How can a binder cover a patch of greasy helices and strands while also accommodating the charged side chains and backbone groups scattered through it? That is the problem posed by this DUF2288 domain-containing protein from Gammaproteobacteria, and our binder is a nanobody.

Target: MSQQAPDPKDPQLLRQKLALETARIGWRELEAHHARGVVVQVADQLDLVEVAMQLISDNKPQFEAWLASGEIGPVADADAHTWHHESAAVWALVVAPWVLVQQRGENEAAGKPASARLQ

Starting nanobody: QVQLVETGGGLVQAGGSLRLSCAASGNVSNINSMGWYRQAPGKQRELVAAIGYFGRAEYADSVQGRFTISRDNAKNAVYLQMNSLTPEDTAVYFCNAFEYSAARGGGAEDYWGQGTQVTVSS

Folding the sequences together gives this model.
Amino acid sequence: MSQQAPDPKDPQLLRQKLALETARIGWRELEAHHARGVVVQVADQLDLVEVAMQLISDNKPQFEAWLASGEIGPVADADAHTWHHESAAVWALVVAPWVLVQQRGENEAAGKPASARLQ
Amino acid sequence: QVQLVETGGGLVQAGGSLRLSCAASGNVSNINSMGWYRQAPGKQRELVAAIGYFGRAEYADSVQGRFTISRDNAKNAVYLQMNSLTPEDTAVYFCNAFEYSAARGGGAEDYWGQGTQVTVSS
């Protein structure tokens, strides 16, 4: 194992580090972030780490395409309320100032959040 | 610009304990990971422990069970509790912080402290 700090721009190392920093966390721990408007929901069919990599690389065309398709977007307050009541957990990954979240689970289509469809 | 300030190093007898602290200051937001590396004379710098924003910790095999990393996100601070120290733990310990940013232009930034000496006498 290398003893040097990883090159932050090496895509293979960046992907590995982002995967390690992705966490399953209770929605209630993110409610302050939601209140500040920095939570971005990522649709279940997307790879959360790949979305983070495109943000870090400033790939505006890809990010705009995901927004237009509804594959990323804010968490609707109604969904946040439901997740609070249910003590739901999400996958979470920080790319400052944003917190990317994904609800991914066994019933992914049935659990798709309404905020991914906000128009 | 982020600055890291380390404290808590020093001289201790084998079997003893030390607690290292490091706080980040400057234009910080949500620092993704923070951690500690160490470098002994004549050796390469090696990871000791790292902890992600949400508290997931990793440890080098040589310190597992003896060292505990923790962080306080409100303070952008990271701590290393070092127990059962041996002379092999003697090194300069460096605080590290890593930030992934979507801010203008995007990026990933790697910040380092100046290091603090830990010396474990036999």

Every complex here is a model, and every binding outcome is a prediction drawn from it. Numbering runs sequentially along each chain, without an antibody scheme. Each step is compared with the reference, the best design so far.

What happens with R56Y in CDR2 plus Y100K and A102H in CDR3? The variant is a poorer predicted binder. In the reference, binder Y100 lies against target L14, K17, L18, E21 and I56, and both it and A102 hydrogen-bond, backbone to backbone, with target A96. Binder R56 rests on target L20. The variant finds no reliable pose, perhaps because lysine brings charge among those greasy side chains.

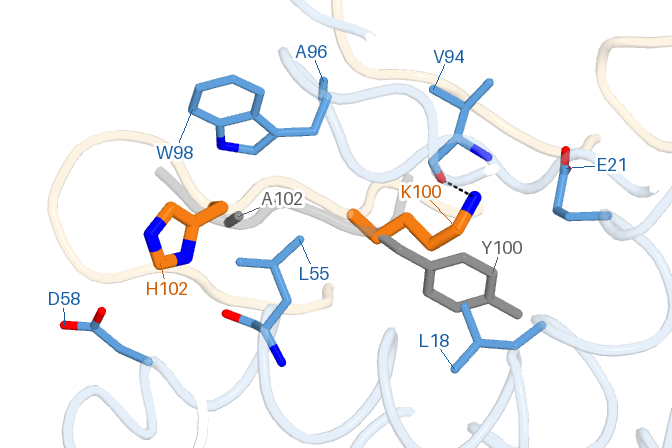
Y100K and A102H near target L18, E21 and A96, with old side chains gray, new ones orange and target residues blue. Only one of the repeated predictions is pictured each time, with dashes for its possible hydrogen bonds; only those that persist from model to model count as bonds in the text.

How about N32F in CDR1, with F54Y and F98I? These changes are predicted to weaken binding, and no placement is convincing. Binder N32 hydrogen-bonds to target E21 and the V94 backbone, which a phenylalanine side chain cannot do. Binder F54 sits among target A23, I25, L30, A92 and V94, probably awkward company for a hydroxyl, while F98 leans on target K17.

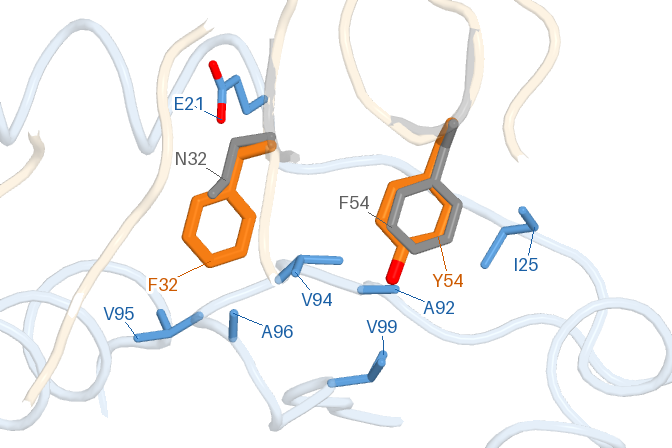
F54Y and N32F laid onto the earlier pose, near target E21, I25 and V94.

And S33A with R56K? Predicted binding is about unchanged, so the reference stays. Alanine gives up serine's hydrogen bond to target E21, and lysine only grazes target A19, L20 and T22. Neither original contact seems essential.

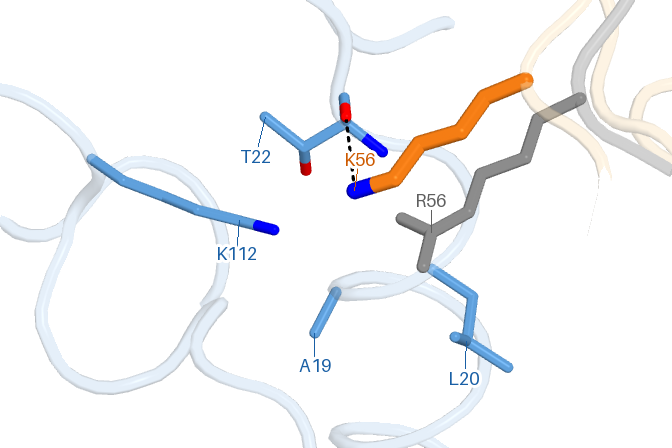
R56K beside target A19, L20 and T22.

What do Y100R and G105M do? The pair underperforms in silico, with no dependable pose. Arginine again puts charge by the target leucines, while methionine adds bulk where glycine only brushed target I56 and D58. Either could be responsible.

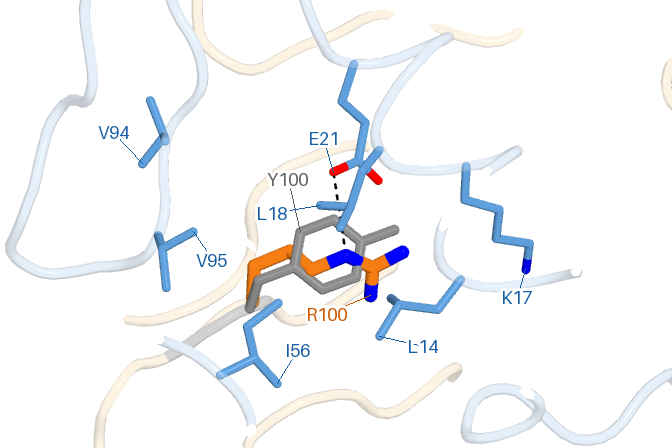
Y100R near target L14, K17, L18 and I56.

Suppose we make E58F, G106F and G107P? They are predicted to impair binding, and the model cannot settle on a complex. Binder E58 and G106 had only glancing contacts, but G107 made a backbone hydrogen bond with target I56. Replacing neighboring glycines may restrict the shapes CDR3 can take.

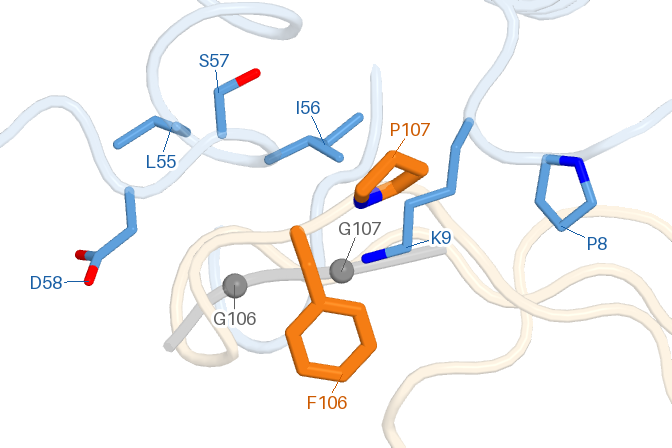
G106F and G107P laid onto the earlier pose, near target L55, I56 and D58.

What if CDR1 takes S29P, N30D and N32I? This is a poorer predicted binder, with an uncertain pose. Binder S29 and N30 merely skimmed the target around A96. Isoleucine, like phenylalanine earlier, cannot supply N32's side-chain hydrogen bonds, a plausible shared cause.

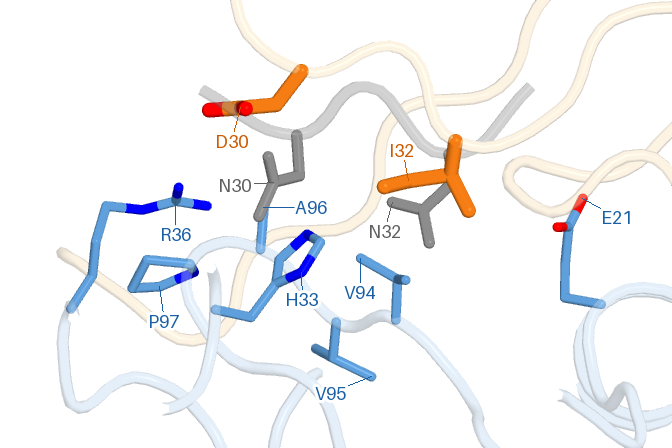
N32I and N30D near target E21, V94 and A96.

Where do F54I, Y100N and G105V take us? Binding is predicted to weaken, and no clear pose emerges. Binder positions 54 and 100 both lose rings that lay on nonpolar target surface. Asparagine is uncharged, so polarity itself may be unwelcome at 100.

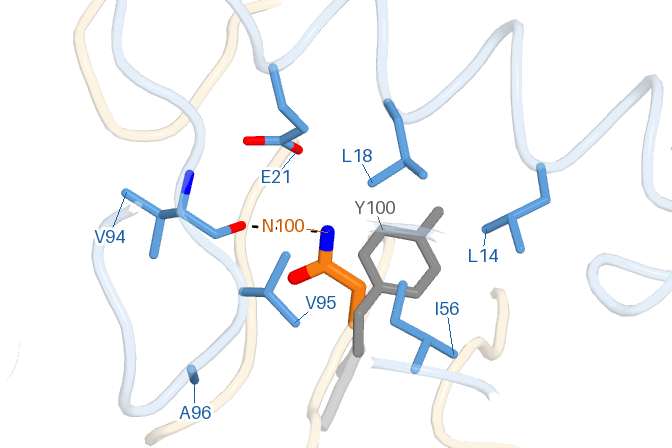
Y100N near target L14, L18 and I56.

How does Y100R fare alongside S33Q and D110N? This combination underperforms in silico, again without a trustworthy complex. Glutamine lengthens the binder side chain that bonded to target E21, and D110 was only just within reach of target P6 and P8. The recurring arginine is a suspect, though never tested alone.

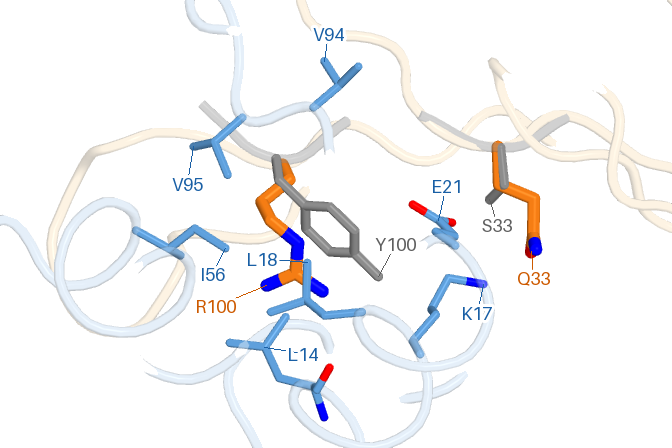
Y100R and S33Q laid onto the earlier pose, near target K17, L18 and E21.

What of N30D, A102P and G107N? Together they are predicted to impair binding, leaving the pose unresolved. Binder A102 and G107 bonded through their backbones to target A96 and I56. Proline has no amide hydrogen and constrains the chain, so it may disturb the pairing with A96.

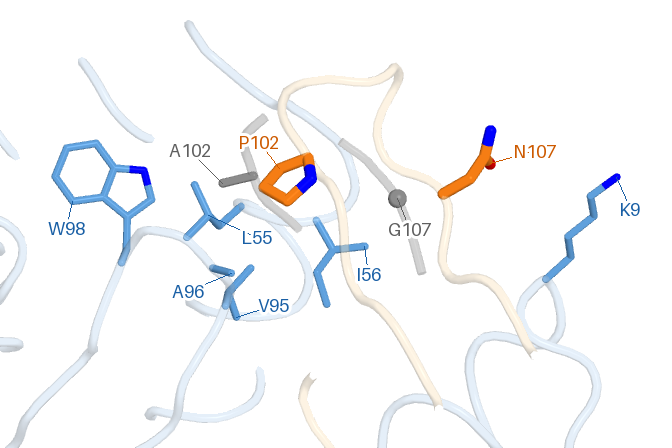
A102P and G107N near target L55, I56 and A96.

What follows from S33I and Y100I? The result is a far better predicted binder and becomes the reference. Binder I100 keeps target L14, L18, I56 and the A96 backbone bond, but leaves K17 and E21. Binder I33 trades a hydrogen bond with target E21 for packing on K17, whose long stem can accept a greasy neighbor.

Elsewhere, binder F54 exchanges target A23 for L93 and V99, A102 reaches target L55, and G107 loses its backbone bond. The isoleucines may allow a snugger nonpolar fit, though we cannot divide the credit.

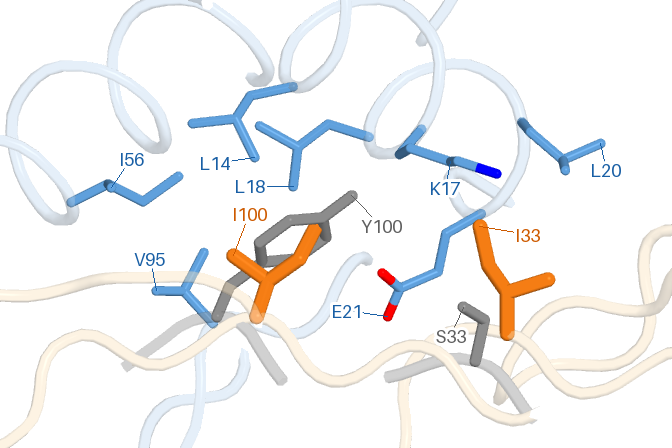
Y100I and S33I among target L14, K17, L18 and I56.

Now what about A57T, A102V and G105P? They are predicted to strengthen binding, and all are carried forward. Binder V102 retains target L55 and the A96 bond, P105 gains a backbone hydrogen bond to target K9, and F98 picks up target L13. Binder position 57 makes no lasting contact before or after. Valine suits extended backbone and proline may steady the loop, but both explanations are inferences.

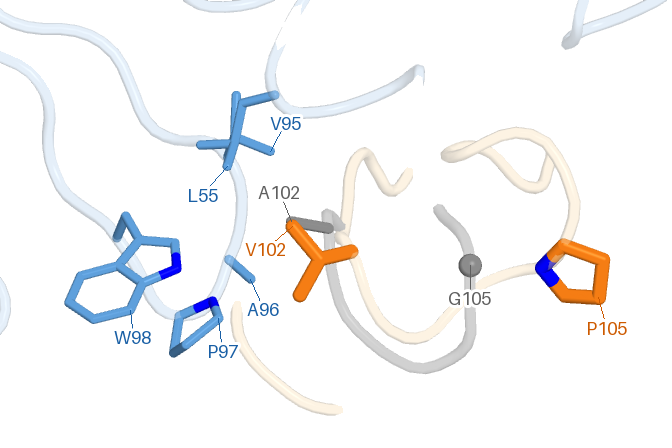
A102V and G105P near target L55, V95 and A96.

What do we get from I33Y, Y53E and G106S? This variant underperforms badly in silico. Binder Y33 keeps target K17 and L20, and S106 meets target K9. But binder E53 abandons tyrosine's packing on target V94 and, despite a backbone bond to target E21, brings like charges together. Binder N32 loses E21, F54 loses target L93 and V99, and R56 nears the positive target K112. Repulsion plausibly outweighs a new salt bridge from binder D110 to target K17.

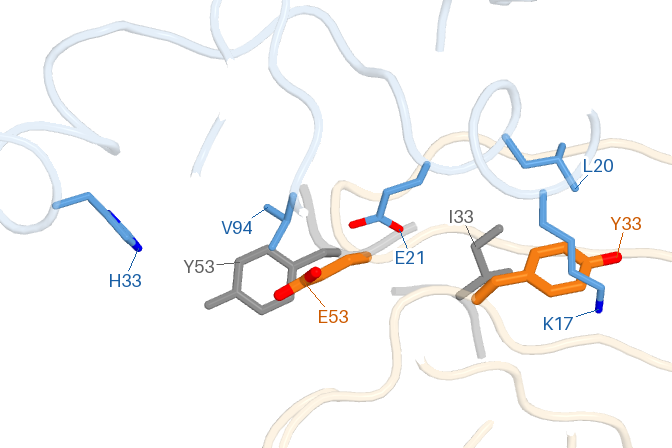
I33Y and Y53E near target K17, E21 and V94.

How do E58N, A108D and E109D compare? They make a much poorer predicted binder. Binder position 58 shifts from target L118 to L20, and D108 sets a charge against target L14. Target K9 loses its salt bridge to binder E109 and its bonds to the backbone at 105 and 108. The shorter D109 may simply not reach.

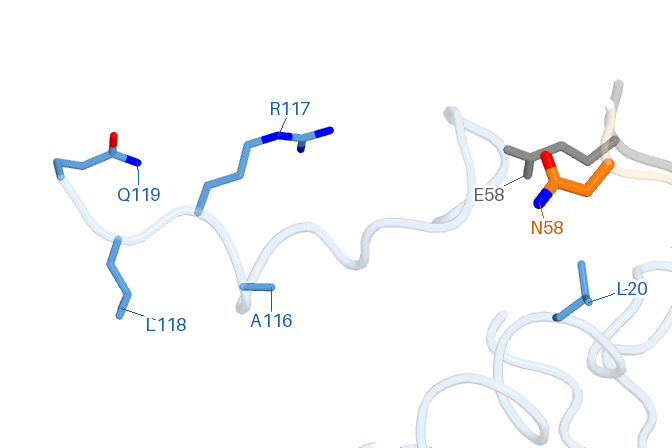
E58N near target L20 and L118.

And if we try A50Y, F54N and S101F? Binding is predicted to weaken sharply, with no credible pose. Asparagine at binder 54 replaces the ring in the target's greasy hollow, and F101 removes a hydroxyl that bonded to the target A96 backbone. Y50 adds bulk where alanine grazed target L118. Losing F54 seems the likeliest cause, though it is not isolated.

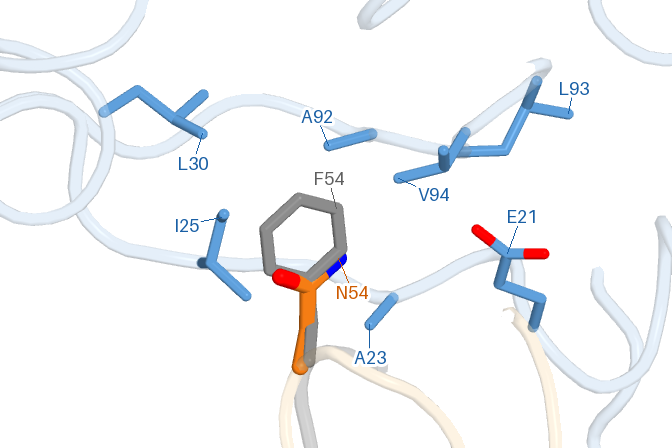
F54N laid onto the earlier pose, among target I25, L30, A92 and V94.

What comes of N30S, S101N and A108V? This variant outperforms the reference in silico and replaces it. Binder N101 now packs against target A96 in place of serine's hydrogen bond, V108 rests on target P8, and V102 adds target I56 and V95. Binder position 30 still only skims target V94. F98 releases target L13, and the bonds to target K9 disappear here too, so extra nonpolar packing apparently can compensate for them.

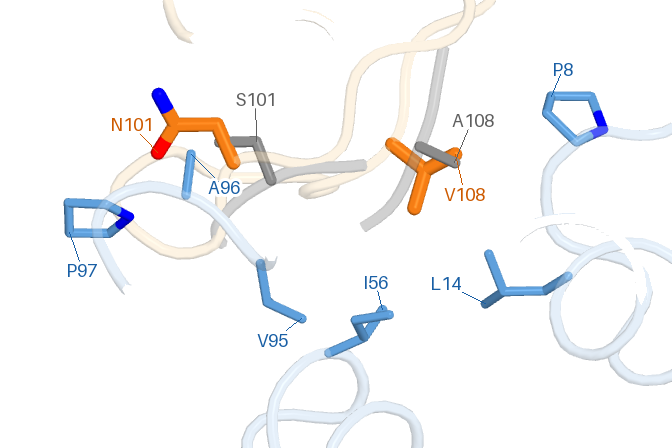
A108V and S101N near target P8 and A96.

That design is the best overall, a far better predicted binder than the start, with a moderately confident modeled interface. It carries N30S, S33I, A57T, Y100I, S101N, A102V, G105P and A108V.

Final nanobody: QVQLVETGGGLVQAGGSLRLSCAASGNVSSINIMGWYRQAPGKQRELVAAIGYFGRTEYADSVQGRFTISRDNAKNAVYLQMNSLTPEDTAVYFCNAFEINVARPGGVEDYWGQGTQVTVSS

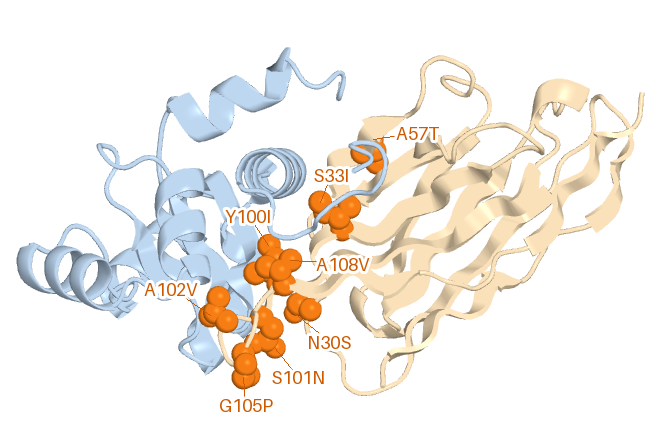
The whole final complex, target pale blue and binder pale orange, with side chains that differ from the start as orange spheres.

So what does this target want? The predictions favor phenylalanine at binder 54, in the hollow around target I25, L30 and V94, and branched nonpolar side chains at 100 and 102, against target L14, L18, L55 and I56, with their backbones paired to A96. They also favor isoleucine at binder 33 on target K17, tyrosine at 53 on V94, valine at 108 on P8, and N32 hydrogen-bonding to E21. Since the changes came in groups, the warnings are tentative: avoid polar or charged side chains at binder 54 and 100, proline at 102, greasy replacements for N32, and an acid facing target E21.